# Designing a minibinder against a bacterial CENP-V/GFA domain protein

The site on this bacterial CENP-V/GFA domain-containing protein posed a mixed chemical problem. An acidic loop, several arginines and patches of methionine and aromatic side chains shared one surface, so a binder had to cover nonpolar groups without stranding charged ones away from water.

Target sequence: MSAEVEGEPIRVSVCHCLACQRRTGSVFGAQARFSRESVKIKGHGKDFVRIGDEGTKSTFTFCPECGATVYYAMAGHEDVIAIPVGAFADPAFPGPTSSVYEERMHGWVAMPRDIEHMR

Starting 90-residue minibinder: GFLEKLKKINFKALLKLSDDKMYDALFKISKKFSSKNIAIIFIEMAKLASPETRKKVESMFFEIVQKVHPDPYEAHYAIDEVLIWFKANQ

The predicted pose of the binder on its target:
């Protein structure tokens, strides 16, 4: 299972909240958002539905062969697809333009200076 | 509903408060709302603000939304909308 994209992401962001740390098993979440029409999904994945703290369903679709999340979308915003940056396995992928929930950032982590920072 | 509550907010009075009092008032207003509705409140306030105060309003949104919604599954979308609006209205 894989996702192919055309064009540039709408936004690339990093989130330091504890939910994103727990969800990814890493020190932050990094995701790129694309319009749905820019994304082609190949193969079959399995869905995991989470209910957010405000009651909205988000559906995470993961590869059953490797367990990696390939994309996710929130109910009511299905026209925007979020793809974890790591799913591209491409160190040349565009960097983040925002870094949010930095009160939860690990003390040894640094973000690029010339982006939006939110504490 | 929300529209009725939004109409009751005196944004002009809020904008006259000192920064600390403005923050406290906005936090009290926001703590029971969805991230989407918080974004609407702050954008409506920003429309009435001077450019200098508008930057403060944006900063207060991010501080408040992160406290009210510490697990930001929905809040990510509201944060993106606020970023887009404030960039377009500088």
């Amino acid at each position: 299972m894989s996702a192919e994209v055309e064009g540039e992401p709408i936004r690339v962001s990093v989130c330091h909240c504890l939910a994103c740390q727990r969800r990814t098993g890493s020190v932050f979440g990094a995701q790129a958002r694309f319009s749905r029409e820019s994304v082609k999904i190949k193969g079959h994945g399995k869905d995991f539905v989470r209910i957010g703290d405000e009651g909205t369903k988000s559906t995470f679709t993961f590869c059953p062969e490797c367990g990696a999340t390939v994309y996710y979308a929130m109910a009511g915003h299905e026209d925007v697809i979020a793809i974890p940056v790591g799913a591209f396995a491409d160190p040349a992928f565009p960097g983040p333009t925002s870094s949010v929930y930095e009160e939860r950032m690990h003390g040894w982590v640094a973000m690029p200076r010339d982006i939006e920072h939110m504490r | 509903g929300f529209l009725e509550k939004l109409k009751k907010i005196n944004f002009k009075a809020l904008l006259k408060l000192s920064d600390d009092k403005m923050y406290d008032a906005l936090f009290k207003i926001s703590k029971k709302f969805s991230s989407k509705n918080i974004a609407i409140i702050f954008i409506e306030m920003a429309k009435l603000a001077s450019p200098e105060t508008r930057k403060k309003v944006e900063s207060m949104f991010f501080e408040i939304v992160q406290k009210v919604h510490p697990d930001p599954y929905e809040a990510h979308y509201a944060i993106d909308e606020v970023l887009i609006w404030f960039k377009a209205n500088q």

All structures and outcomes here were predicted rather than measured, and real binding may differ.

At the start, binder helix 6 supplied much of the interface, helix 5 lay against target Y101 and M118, and binder S35 and E74 met the acidic loop around target D53 and E54. Each variant was built on the working design, the best so far, and compared with it. Residues belong to the binder unless marked as the target's.

1. Binding-wise, the K32G/S35A/Q66E variant was predicted to be severely impaired. S35 had hydrogen-bonded to target E54, and Q66 to the backbone of target Y101 and R119, while K32 had no lasting contact. Removing the hydroxyl and amide donors may have mattered, but the model found no reliable complex in which to check. The starting design stayed.

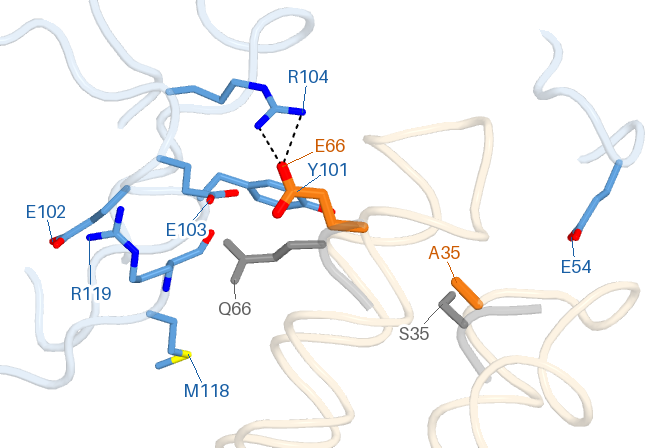
Q66E and S35A near target E54, Y101 and R119, with old side chains gray, new ones orange and target residues blue. These views use one predicted model apiece and draw its polar contacts as dashes; the text counts only contacts that most of the models share.

2. With E58K engineered into the binder, the target was expected to find it a tighter partner. E58, in helix 5, had made no consistent contact, whereas K58 formed a salt bridge with target E116. Reversing the charge probably turned a nearby acid into a source of attraction. This became the working design.

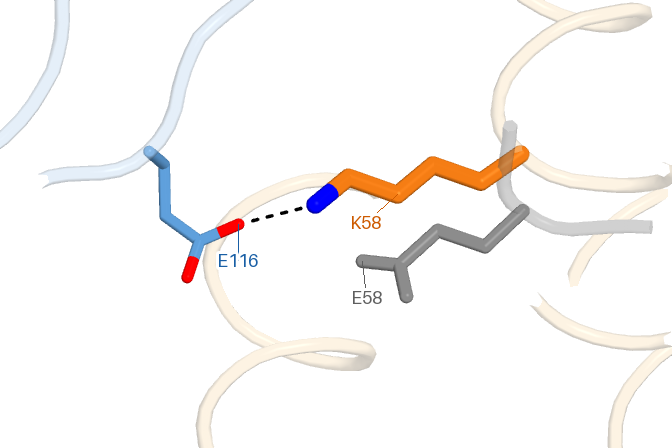
E58K beside target E116.

3. Applied to the working design, F62V/Y73Q/D80S was predicted to be detrimental to binding. Y73 had packed broadly, including against target A19, F60 and Y72; Q73 instead hydrogen-bonded to target S58 and nearby backbone. S80 lost the salt bridge to target R11, while V62 still touched target M118. The new polar contacts apparently did not repay the losses, and the variant was dropped.

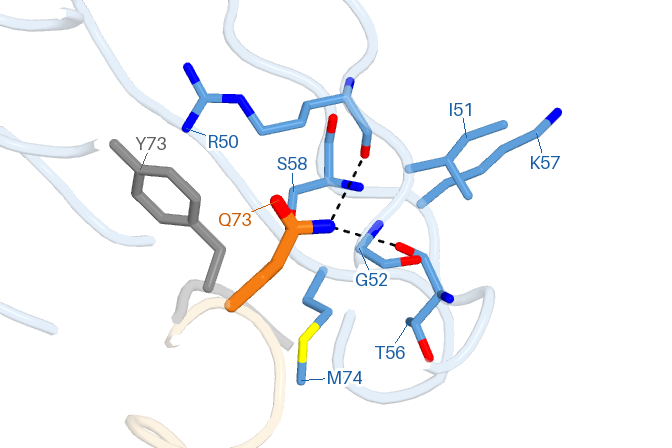
Y73Q among target R50, G52, T56 and S58.

4. In modelled binding, the D71L/E74D variant was greatly impaired. D71 had formed a salt bridge with target R50, and E74 had hydrogen-bonded to the backbone of target D53, E54 and T56. Aspartate keeps glutamate's charge but is a carbon shorter, so it may have fallen short of that backbone. No dependable arrangement emerged, and neither mutation was kept.

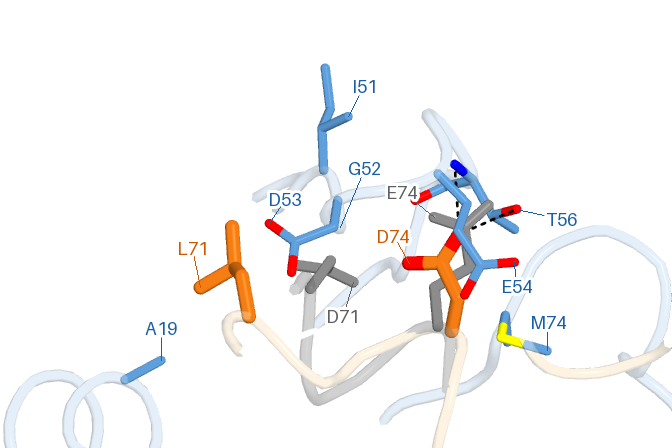
E74D and D71L near target G52, D53, E54 and T56.

5. With I29L/P72G/H76Q built in, the binder was predicted to be a much tighter partner. H76 had packed against and hydrogen-bonded to target R33; Q76 instead touched target C15 and bonded to target Q31. G72 gave up most of proline's contact with target C17 and Y101, and position 29 stayed off the interface. Glycine may have let the start of helix 6 settle differently, though no mutation could be credited alone. All three were carried forward.

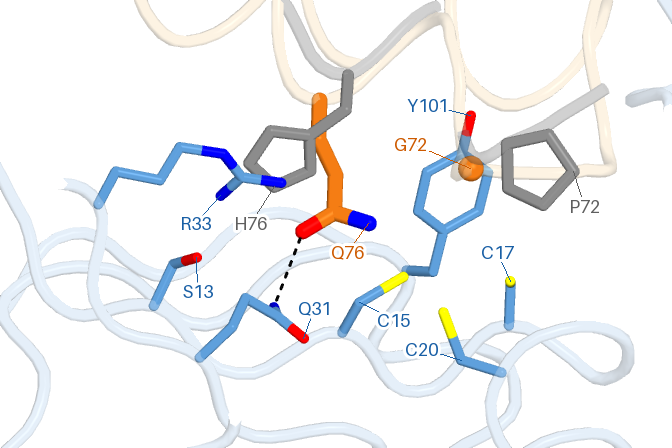
H76Q and P72G with target C15, C17, Q31, R33 and Y101.

6. Applied to this new working design, P70N was predicted to be neutral for binding. The loop proline had only grazed the target, whereas N70 hydrogen-bonded to target R104. Such a bond may gain little when it merely replaces bonds to water. P70 was retained.

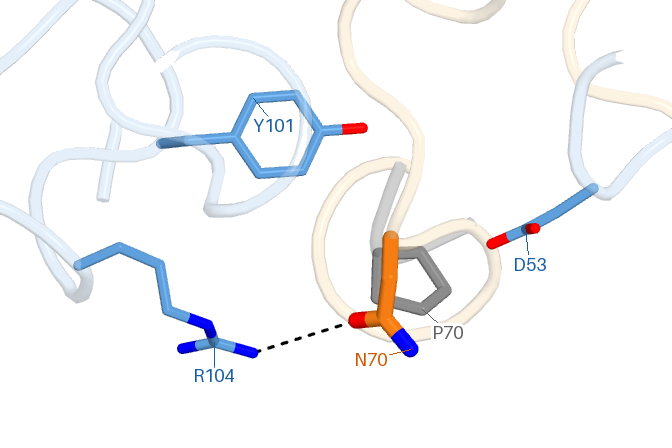
P70N near target D53, Y101 and R104.

7. Binding-wise, the Q66Y variant was computed to be impaired. Q66 had bonded to the backbone of target Y101 and R119. Tyrosine bonded to that of target Y101 and M118 and packed more widely, but binder I79 lost contact with target V100 and M118. The ring may have gained its place at a neighbor's expense, and Q66 stayed.

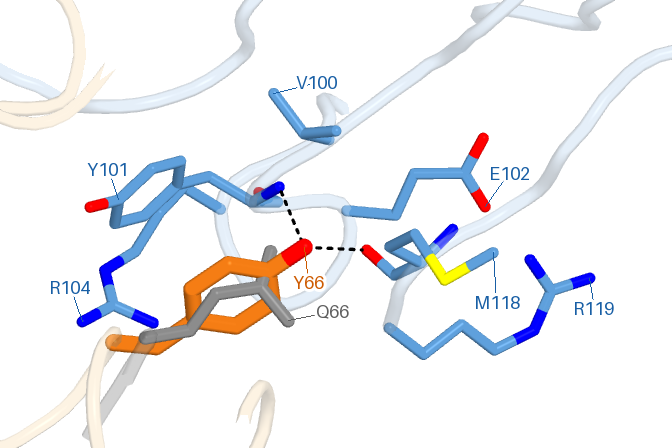
Q66Y among target V100, Y101, M118 and R119.

8. With Y73R/A75L/D80T introduced, the target was expected to find the binder a far looser partner. Y73 had rested against target F60 and Y72, D80 had paired with target R11, and A75 had scarcely touched anything. The complex could not be placed with confidence, so a poor fit between arginine and the aromatic patch was only one possible cause. The variant was set aside.

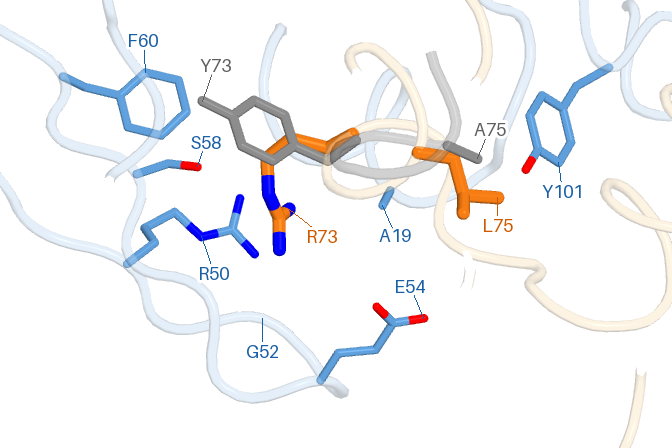
Y73R and A75L near target R50, E54, F60 and Y101.

9. Applied to the working design, S34N/D71R was predicted to be highly detrimental to binding. Position 34 only brushed target E54 before and after. D71 had hydrogen-bonded with target D53 despite their like charges; R71 still touched it but lost those bonds and formed no salt bridge. Binder Y73 also left target F60. Local geometry seemed to outweigh opposite charge, and neither mutation was adopted.

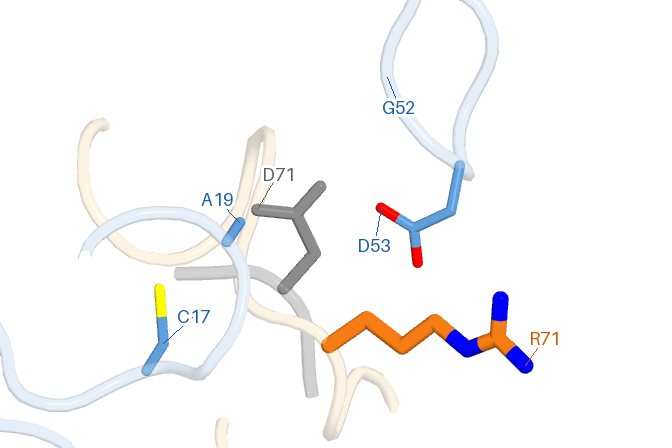
D71R beside target A19, G52 and D53.

10. In predicted binding, the Y73L/A75H/Q76T variant was essentially unchanged. L73 preserved the packing against target F60 and Y72, suggesting that an aliphatic group could serve there. H75 leaned on target E54, and T76 exchanged glutamine's bond to target Q31 for one to target R11. Gains and losses may have cancelled, and the working design stood.

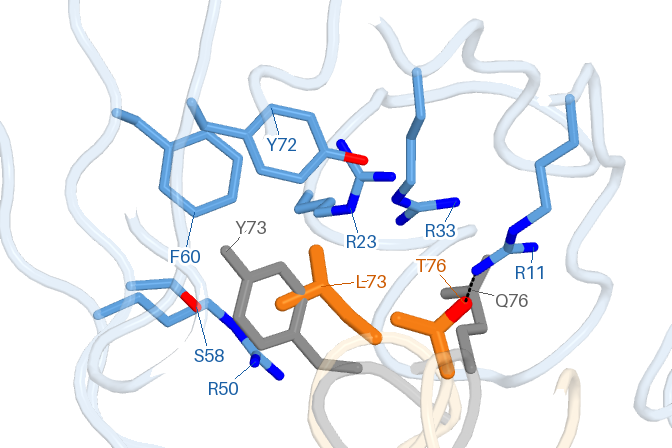
Y73L and Q76T with target R11, R33, F60 and Y72.

11. With F62M/Y73R/Y77F engineered in, the binder was modelled as a looser partner. Position 73 left target F60 and Y72, and its new positive charge lay close to target R50, a plausible penalty. M62 maintained contact with target M118, while F77 swapped target H77 for target Y72. The effects could not be separated, and none of the mutations was kept.

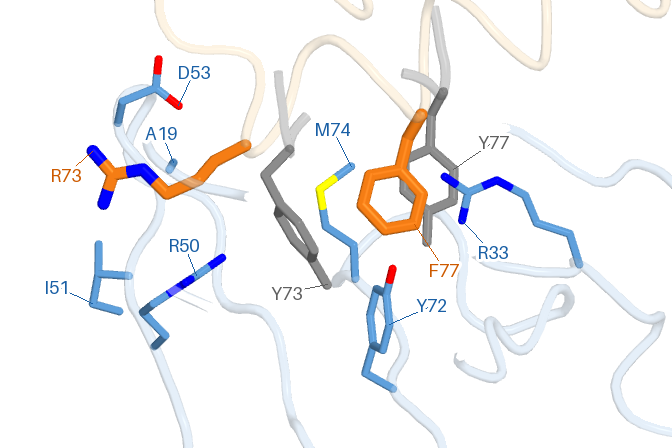
Y73R and Y77F among target R33, R50, D53, Y72 and M74.

12. Applied alone, F62Y was expected to be neutral for binding. The ring still packed against target M118, and its new hydroxyl bonded to target E116. Nearby, binder Q66 changed backbone partners. The position appeared to tolerate a polar tip without profiting from it, so F62 remained.

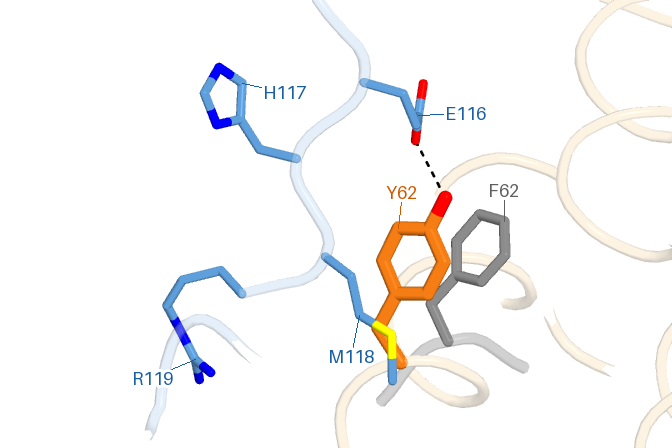
F62Y beside target E116 and M118.

13. Binding-wise, the I79L/D80Y variant was predicted to be about the same. L79 kept isoleucine's contacts with target V100 and M118 and added target Y101. Y80 lay against target R11 without the former salt bridge, which suggested that this charge pair was replaceable, at least alongside L79. The working design did not change.

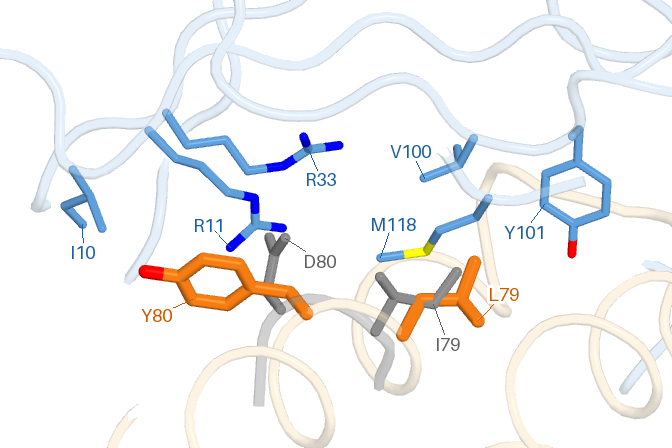
I79L and D80Y with target R11, V100, Y101 and M118.

14. With E74K in place, the target was expected to find the binder a much looser partner. Although close to the acidic target D53 and E54, glutamate had hydrogen-bonded to the backbone of target E54, G55 and T56. Lysine retained only contact with target G52. A carboxylate can accept bonds from backbone NH groups and an ammonium group cannot, which probably mattered more than the loop's net charge. E74 was retained.

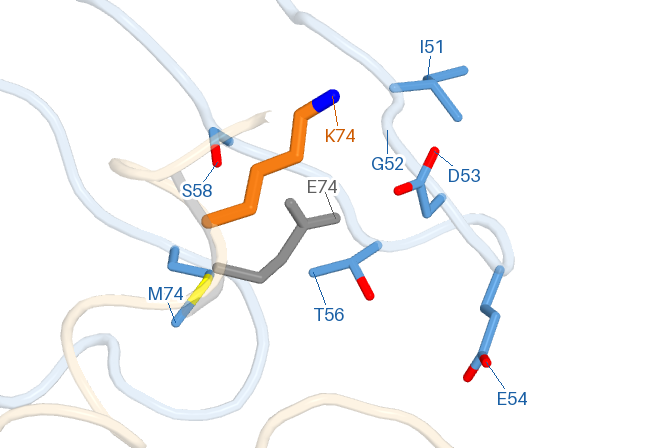
E74K near target G52, D53, E54 and T56.

15. Applied to the working design, D71H was computed to be neutral for binding. Histidine kept the bond from its own backbone to target D53 and added packing against target A19, but lost aspartate's side-chain hydrogen bond. That packing and relief of charge repulsion may have balanced the loss. The mutation was not taken forward.

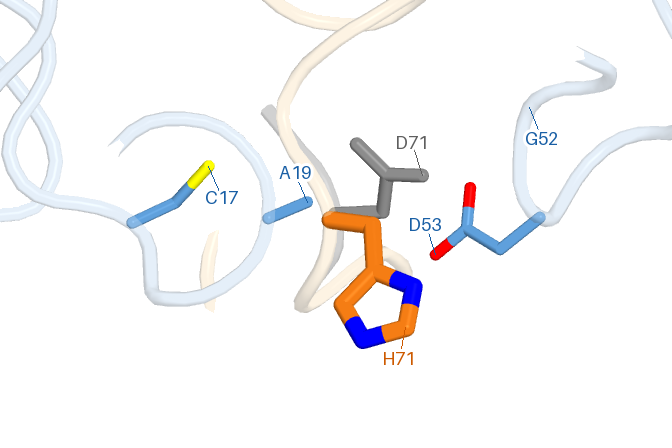
D71H beside target A19, G52 and D53.

16. In modelled binding, the A75M/Q76H/L83Y variant was severely impaired. M75 gained packing against target Y101, H76 bonded to target R33 in place of target Q31, and Y83 lost leucine's contact with target M118. These modest shifts did not clearly explain so large a decline. The variant was discarded.

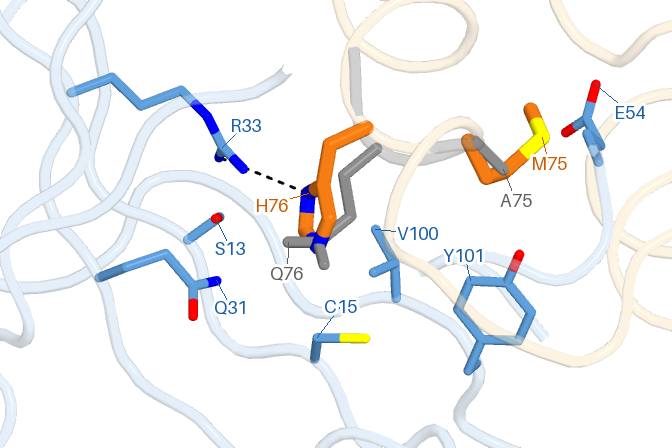
Q76H and A75M with target C15, Q31, R33 and Y101.

17. With D71E/Q76W engineered in, the binder was predicted to be a tighter partner. W76 left glutamine's partners, target C15 and Q31, to lie against target R33, M74, H77 and V80. E71 still bonded to the backbone of target D53 and now touched target A19 and G52. Covering nonpolar surface with the broad indole was a plausible benefit, but neither mutation was tested alone. Both entered the working design.

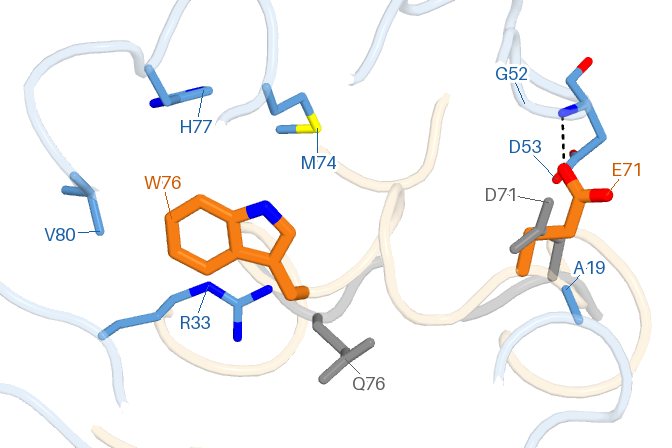
D71E and Q76W among target A19, R33, D53, M74, H77 and V80.

18. Applied to that design, E71W/I79E/I84L was predicted to be strongly detrimental to binding. E71 had bonded to the target's loop backbone, I79 had packed against target Y101 and M118, and I84 had only skimmed target R11. Bulk at the loop or charge on a nonpolar patch could have been responsible, but the model gave no trustworthy placement. None of these was kept.

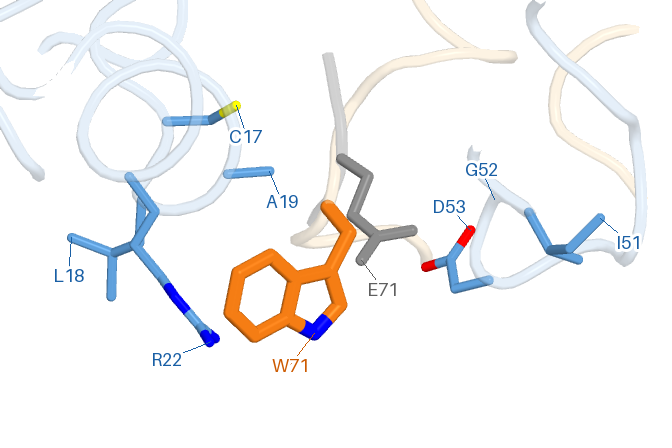
E71W near target C17, A19, G52 and D53.

19. Binding-wise, the S35R variant was predicted to be greatly impaired. Arginine replaced serine's side-chain hydrogen bond to target E54 with salt bridges to target D53 and E54. However, binder E74 lost its packing against target E54 and its bond to target G55, and binder Q66 lost its bond to target R119. The long side chain probably disturbed more valuable contacts than it made. S35 stayed.

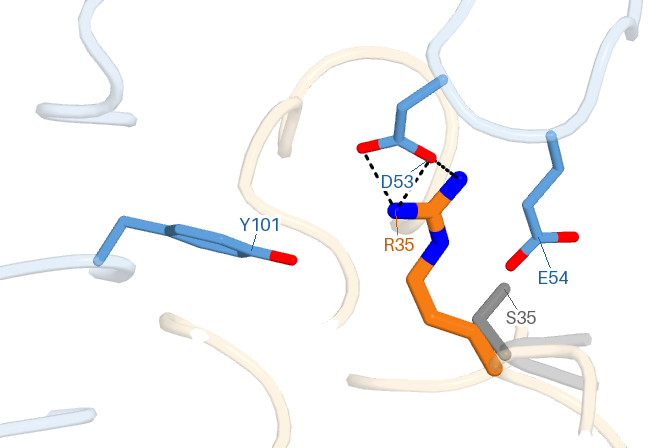
S35R beside target D53, E54 and Y101.

The best design overall was variant 17, which carried I29L/E58K/D71E/P72G/H76W relative to the start. Its interface was modelled with confidence, and it was predicted to bind far better than the starting design.

Final sequence: GFLEKLKKINFKALLKLSDDKMYDALFKLSKKFSSKNIAIIFIEMAKLASPETRKKVKSMFFEIVQKVHPEGYEAWYAIDEVLIWFKANQ

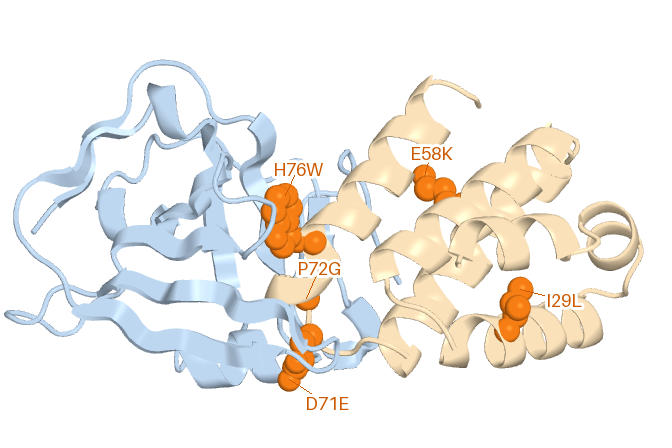
The whole final complex, with the target pale blue, the binder pale orange and side chains that differ from the start as orange spheres.

At the target's acidic loop, the predictions favored hydrogen-bond geometry over simple charge matching. That meant glutamate at binder position 74, reaching the backbone of target D53 through T56, and a small serine at 35. Position 71 accommodated aspartate, glutamate or histidine. Lysine at 74 and arginine at 35 were each very costly alone, as was a variant containing arginine at 71.

Along helix 6, the predictions favored tyrosine or leucine at 73 against target F60, tryptophan at 76 against target R33, M74, H77 and V80, and isoleucine or leucine at 79 against target Y101 and M118. Variants with a charge at 73 or 79 fared poorly. These preferences, like that for glycine at 72, came from combined mutations and were less certain.

On helix 5, they favored lysine at 58 opposite target E116, phenylalanine or tyrosine at 62 against target M118, and glutamate's neutral counterpart, glutamine, at 66 to bond with target backbone. The main thing to avoid was a larger side chain that added contacts of its own while displacing those of its neighbors, as tyrosine at 66 and arginine at 35 appeared to do.